An arginine sits on a helix of a Deinococcus transcriptional repressor, with a charged tip that can pair with acids and a long stem that can pack against hydrocarbon. Beside it lie several leucines and more arginines. This is the site for our 64-residue minibinder.

Target sequence: MTMVRNTRQRQAVLQALQTTRSHPDAASIHKAVRQDLPSISLGTVYRTLDALVAGGLAVTIERAGQATRYDFRRDDHHHHAVCRSCGAIFDLEVKDAPHLPPSQLPSGFQVADVRLEVHGFCAECQ

Starting binder: SDYYYRVAYRAYRKGEYVAKKTGIPLEDLFSDDDDDDPELRRLFGDPFYDIFLILADDYRRRAA

A model of the two together, with the target as the first chain:
């Protein structure tokens, strides 16, 4: 019997999601992680995936009548709110980054990153 | 501008805040045995506690 630490188990779930190019459900991730960590529970896998989604490192893909599938966010745009009064910077959780159609970009321009920045006044500066 | 590293950094900064507020050294917050600690979860806030614990090994290397 091998006791596997909780942080090791959670890291294995992250690594399994990071390395796949498919959109696995939790059961598929559990099966993959069990190859190295046989004692990991499906509950730990669900909690880890839910945390990754809540933290913005993964997104869910929902289809009617099917198990939730997960996709690791390999790249995303970093968005901020800036208080003009105190200069505080807040991270924004923008689910869908703004998109510019190719006709609004210079010919042949490849977008590497899009950053939304809003300027206003935080609650403390009102 | 790597999104993954920005999320990891925010969770680490939250860990530093919690360490300062509680007096618990940051390296002791990495403990695998405390992943169910409700007071730490309250101080971190969701989802930061879970993210912090998921990335614990990366943070240990950076703290060393």
């Amino acid at each position: 019997m091998t006791m596997v630490r909780n942080t090791r188990q959670r890291q294995a779930v992250l690594q399994a999601l990071q390395t796949t190019r498919s959109h696995p459900d939790a059961a598929s991730i559990h099966k993959a992680v069990r190859q190295d960590l046989p004692s990991i529970s499906l509950g730990t896998v669900y909690r880890t995936l839910d945390a990754l989604v809540a933290g913005g490192l993964a997104v869910t893909i929902e289809r009617a009548g099917q198990a939730t599938r997960y996709d690791f966010r390999r790249d995303d745009h970093h968005h901020h709110a800036v208080c003009r009064s105190c200069g505080a910077i807040f991270d924004l959780e923008v689910k869908d980054a703004p998109h510019l159609p190719p006709s609004q970009l210079p010919s042949g321009f490849q977008v590497a990153d899009v950053r939304l920045e809003v300027h206003g006044f935080c609650a403390e500066c009102q | 501008s790597d999104y993954y590293y920005r999320v990891a950094y925010r969770a680490y900064r939250k860990g530093e805040y919690v360490a300062k507020k509680t007096g618990i050294p940051l390296e002791d917050l990495f403990s695998d045995d405390d992943d169910d600690d409700p007071e730490l979860r309250r101080l971190f806030g969701d989802p930061f506690y879970d993210i912090f614990l998921i990335l614990a090994d990366d943070y240990r290397r950076r703290a060393a």

All structures and binding outcomes here are predictions, with no measured affinities behind them.

At the start, the binder's fourth helix lays I54 against that arginine, target R10, and against target L14, T48 and L52. Its first helix covers target L57, and an acidic loop reaches target R5 and R10. Every replacement is made in the binder, and each candidate is compared with the reference, the best design so far.

Q: Give me a call on Y3->R/I51->L: keep, cut, or indifferent?

A: Keep; predicted binding improves, and this becomes the reference. In the first helix, Y3 hydrogen-bonds to the backbone of target G56, whereas R3 lies against target L57 and R73, despite sharing the latter's charge. In the fourth helix, L51 trades target L52 and G55 for A51. Either replacement could be responsible.

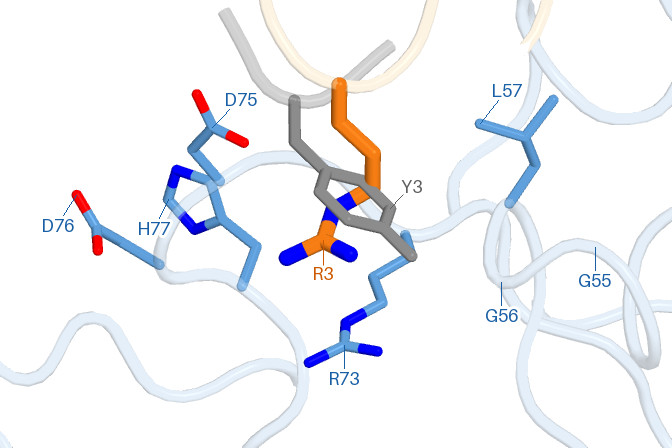
Y3->R near target G56, L57 and R73, with the old side chain gray, the new one orange and target residues blue. In every panel, a dashed line is a polar contact in that particular model; the discussion ignores those that don't recur across predictions.

Q: How would you rate F30->P/D32->A/P47->E/L55->F as a modification?

A: Very harmful, most likely, and no reliable pose emerges. The reference has D32 against target R5, P47 against target A54 and L55 against target L57. Proline may also disturb the second helix, but no single cause can be picked out.

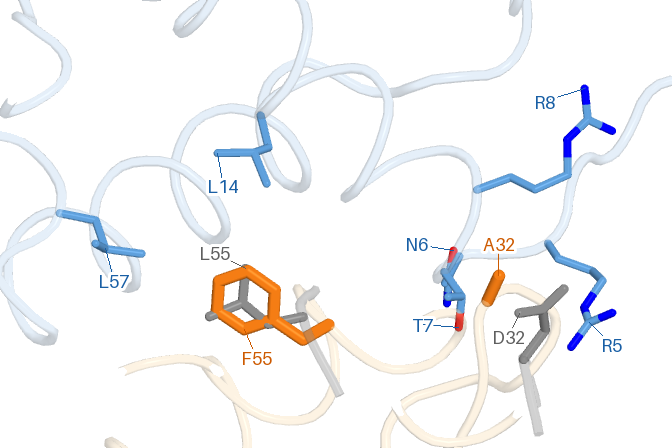
D32->A and L55->F, overlaid on the reference pose, with target R5, T7 and L57.

Q: Is the interaction likely to be reinforced by F30->M/D34->P/D35->K/R60->A?

A: Yes, likely reinforced, so all four go forward. The contacts do not explain why. In the loop, K35 gives up the salt bridges of D35 to target R10 and R47, and P34 only grazes target N6. Position 30 still brushes target T7, and position 60 has no lasting contact either way.

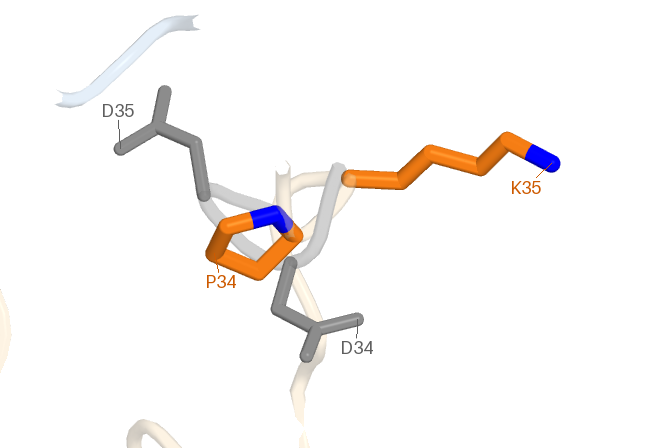
D35->K and D34->P, with no target residue near enough to draw.

Q: Do we keep or cut D32->L/D50->E?

A: Keep; modelled binding improves, giving a new reference. Loop residue D32 only skims target R5 and T7, while L32 makes a backbone hydrogen bond to target N6. In the fourth helix, D50 already pairs with target R10, but E50 pairs with target R47 too. Glutamate's extra reach may suit these arginines.

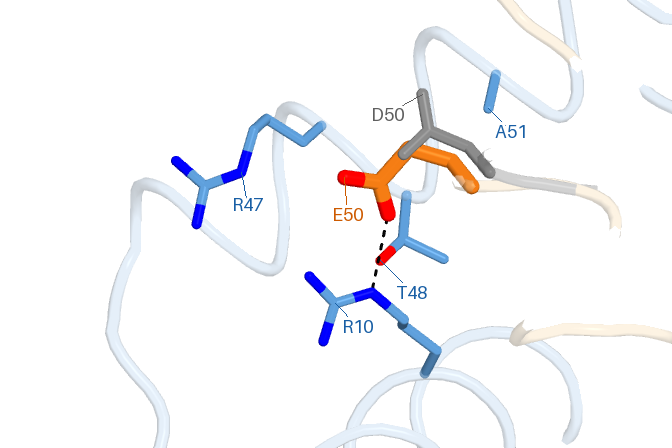
D50->E among target R10, R47 and A51.

Q: What rating does M30->L/S31->E deserve?

A: Beneficial, most likely, and both are carried forward. In the second helix, L30 rests on target T7 as M30 does. S31 hardly reaches target N6, but E31 forms a salt bridge with target R5. Binder D33 also gains a bridge to target R10, and binder D57 a hydrogen bond to target Q11, so the benefit may be spread across the interface.

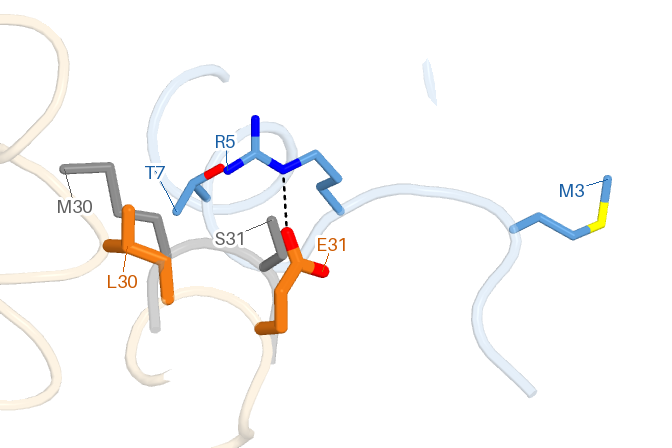
M30->L and S31->E beside target R5 and T7.

Q: Should D33->N/K35->L strengthen the interaction?

A: No, it is likely undermined severely. Neutral N33 loses the salt bridge to target R10, and L35 loses the contact that K35 now has with target R47. The links from binder E31, L32 and D57 disappear as well, which suggests that the loop helps seat its neighbors.

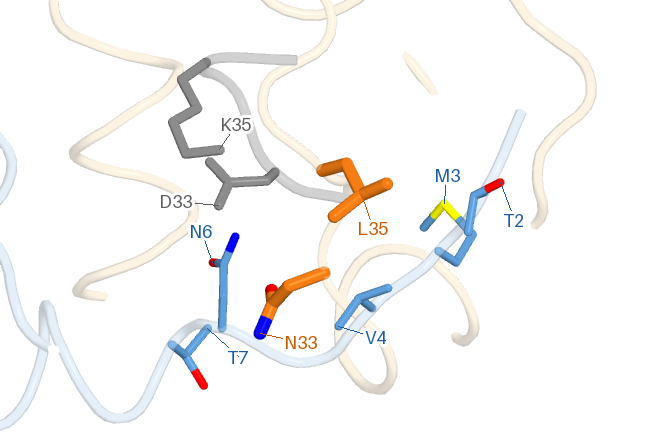
D33->N and K35->L with target M3, N6 and T7.

Q: What is your call on E50->N/L53->M?

A: Cut; predicted binding falls steeply, with no dependable pose. Asparagine cannot reproduce the salt bridge from E50 to target R10, and methionine may fit less well where L53 lies on target T7 and R10. Two contacts with one arginine are altered at once.

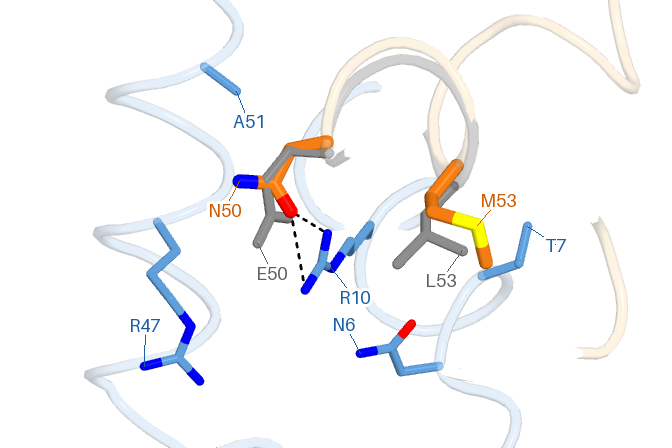
E50->N and L53->M around target T7, R10 and A51.

Q: How do you rate R3->Q/L51->W?

A: Strongly harmful, most likely; the binder cannot be placed with confidence. Glutamine removes the like charge near target R73, but replaces a side chain that also covers target L57. Tryptophan may be too bulky where L51 now meets target A51 and L52.

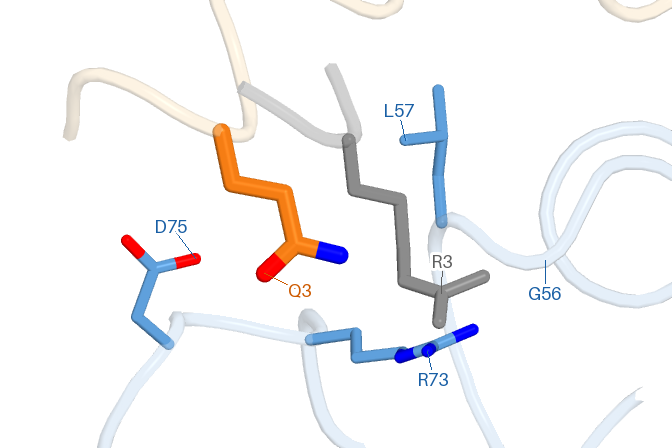
R3->Q near target L57 and R73.

Q: Is R3->D/Y4->W likely to reinforce the interaction?

A: No, the prediction is far weaker. D3 turns the like-charge pairing with target R73 into a salt bridge, but no longer covers target L57. W4 touches that leucine as Y4 does, and binder D57 loses its bond to target Q11. A new salt bridge does not ensure a better design.

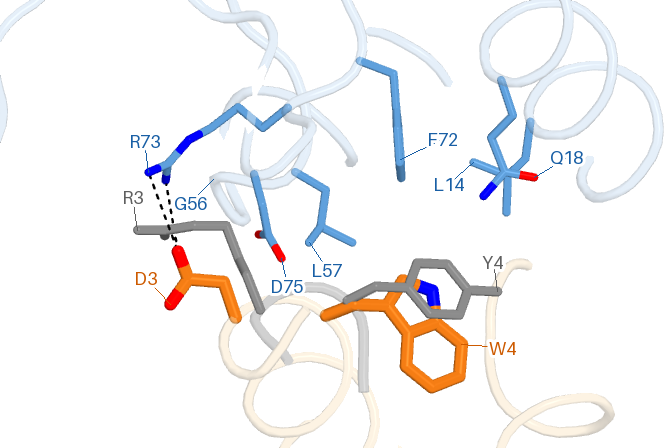
R3->D and Y4->W with target L57, F72 and R73.

Q: Keep, cut, or indifferent for R3->H/L32->Y?

A: Cut; computed binding worsens. H3 leaves target L57 and R73 for G56 and D75, hydrogen-bonding to the glycine's backbone much as the starting tyrosine does. Y32 preserves the backbone bond to target N6, so the visible change is at position 3, though either replacement could carry the cost.

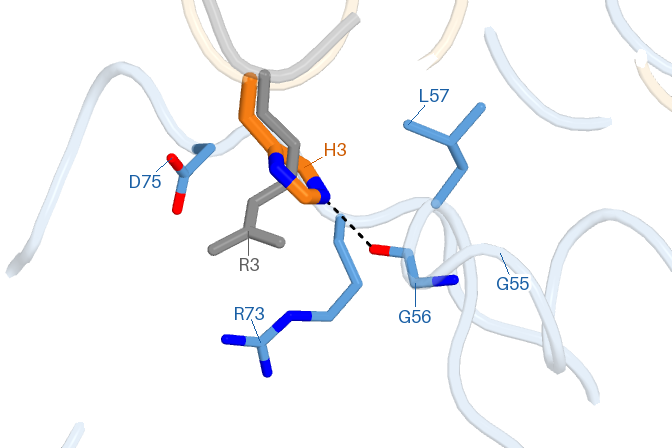
R3->H beside target G56, L57 and D75.

Q: Where would you rate R3->D/V7->L/L53->N/I54->F?

A: Very harmful, most likely, with no trustworthy pose. The reference has R3 and V7 on target L57, L53 on target T7 and R10, and I54 among target R10, L14, T48 and L52. Changing size or polarity at all four plausibly spoils the packing of both helices.

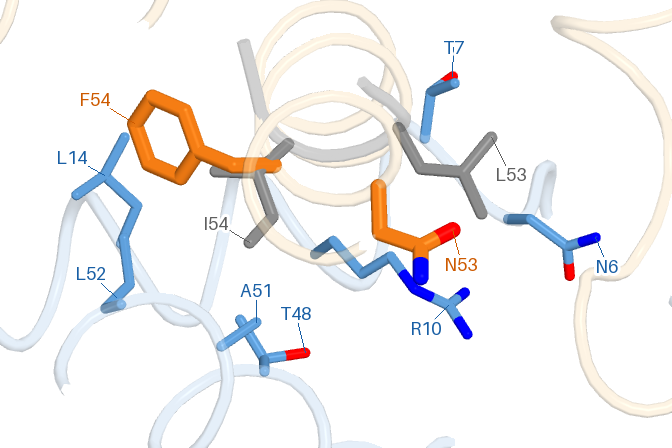
I54->F and L53->N, overlaid on the reference pose, with target R10, L14 and L52.

Q: Would L32->D/E50->D reinforce the interaction?

A: No, likely undermined by a wide margin. Both positions return to their starting residues. D50 retains the contacts with target R10 and A51, but D32 loses the backbone bond to target N6. Binder L30, D33 and P47 also lose contacts with target T7, R10 and A51, respectively. Simply adding acid near a basic surface is apparently not enough.

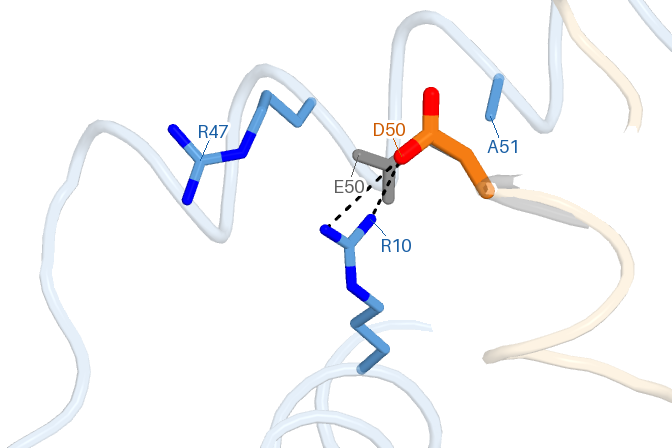
E50->D with target R10, R47 and A51.

Q: How do you call R3->A/V7->N/E50->V/I54->M?

A: Cut; expected binding drops sharply, and the pose is uncertain. A3 and N7 offer less hydrocarbon to target L57, V50 cannot pair with target R10, and M54 reshapes a central packing residue. Any of these might contribute.

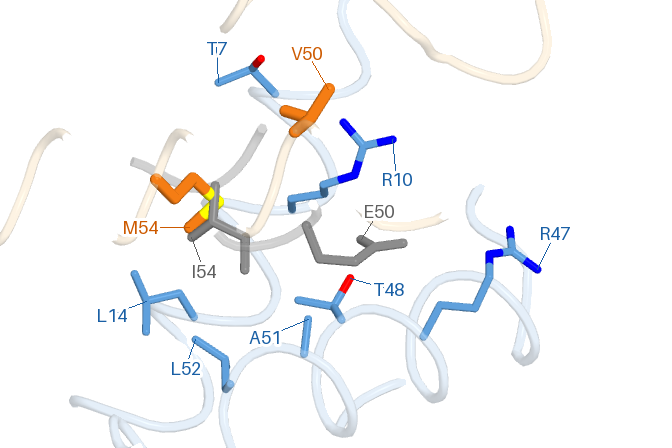
I54->M and E50->V near target R10, L14 and L52.

Q: Beneficial, harmful, or neutral: how does Y4->I/L30->D rate?

A: Markedly harmful, most likely. I4 still touches target L57, and D30 stays on target T7 while adding a salt bridge to target R5. The losses appear elsewhere: binder D33, L55 and D57 let go of target R10, L57 and Q11, respectively, perhaps because the binder sits differently.

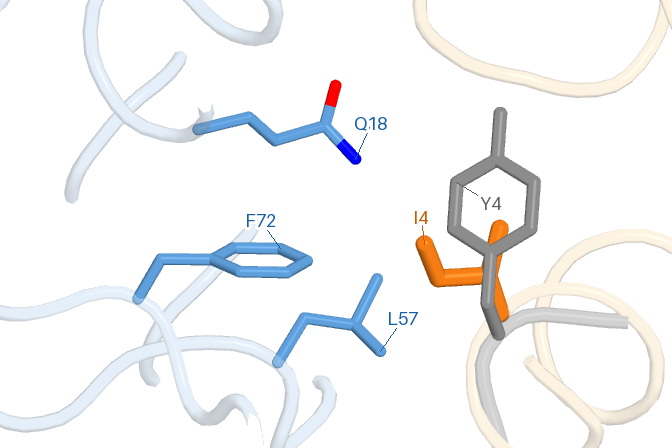
Y4->I with target Q18, L57 and F72.

Q: Is the interaction likely to gain from V7->A/D33->E/E50->F/L51->R?

A: No, it likely suffers badly, and no clear pose is found. A7 offers less to target L57, E33 lengthens one acid that pairs with target R10, and F50 removes the other. R51 puts a charge where leucine meets the nonpolar target A51 and L52. Their effects cannot be separated.

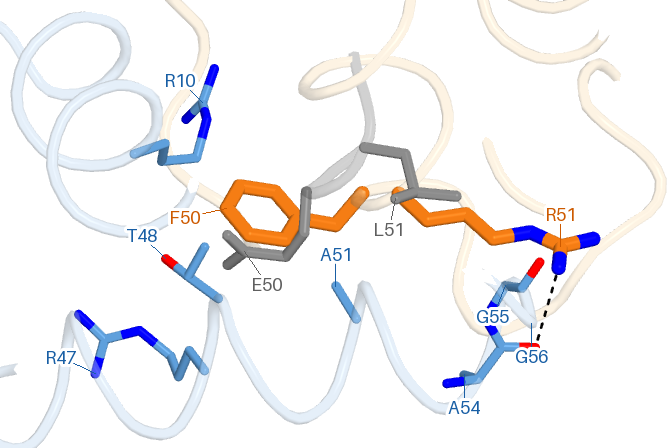
L51->R and E50->F near target R10, R47 and A51.

Q: Would you keep or cut R3->Y/K35->V?

A: Cut; predicted binding worsens. Y3 retains target L57 and hydrogen-bonds to the backbone of target G55, but loses target R73. V35 touches target R47 as K35 does. Covering the leucine from position 3 therefore does not by itself preserve the prediction.

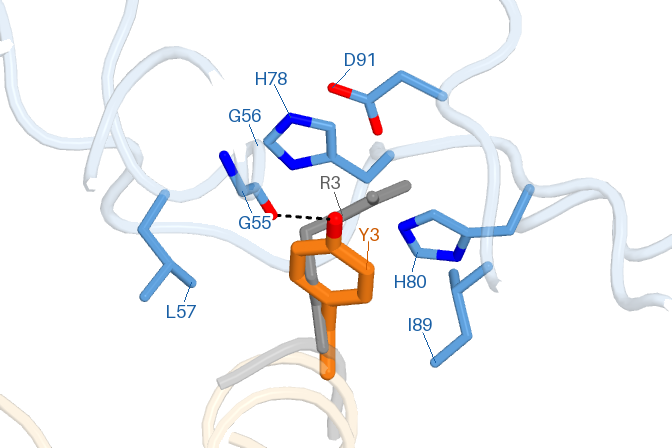
R3->Y beside target G55, G56 and L57.

Q: What is your rating for R3->K/L32->D?

A: Very harmful, most likely. K3 keeps the positive charge near target R73 but rests on target G56 instead of L57. D32 again loses the backbone bond to target N6, and binder L30, L51 and D57 shed contacts. Both candidates that restore D32 fare badly, which casts suspicion on it without isolating it.

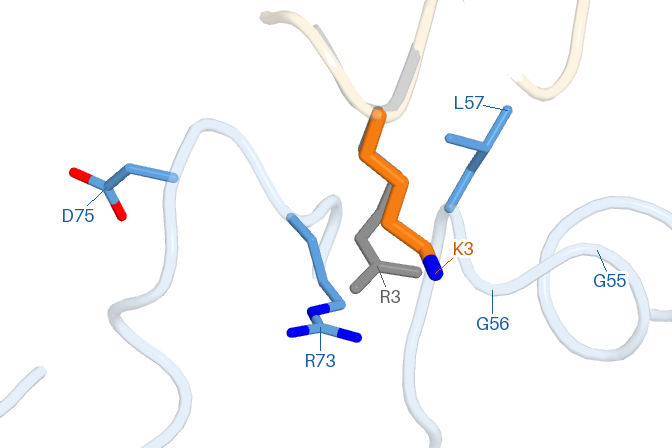
R3->K near target G56, L57 and R73.

The best design overall is the reference reached with M30->L/S31->E. It is predicted to bind far better than the start, with a confidently modelled interface.

Final binder: SDRYYRVAYRAYRKGEYVAKKTGIPLEDLLELDPKDDPELRRLFGDPFYELFLILADDYARRAA

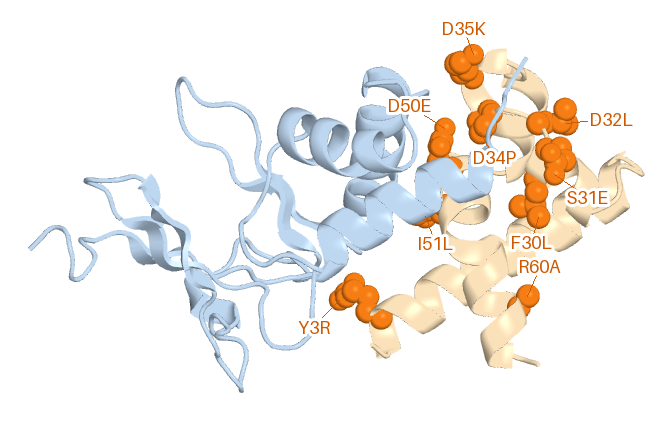
The final complex, with the target pale blue, the binder pale orange and side chains that differ from the start as orange spheres.

So what does this target want? The predictions favor surrounding target R10 with two kinds of side chain: acids at binder positions 33 and 50, and aliphatic packing from L53 and I54. They favor binder I54 and L51 on the patch around target L52, and binder R3, Y4, V7 and L55 over target L57. Toward the target's N-terminus, they favor binder L30 on target T7, binder E31 paired with target R5, binder L32 bonded through the backbone to target N6, and binder D57 bonded to target Q11.

The predictions disfavor candidates that remove the acids facing target R10, put bulky aromatics or polar groups at binder positions 51, 53 and 54, restore aspartate at 32, or exchange R3, even for an opposite charge. Since replacements always come in groups, these preferences are inferences, and they concern how well the whole set of contacts holds together.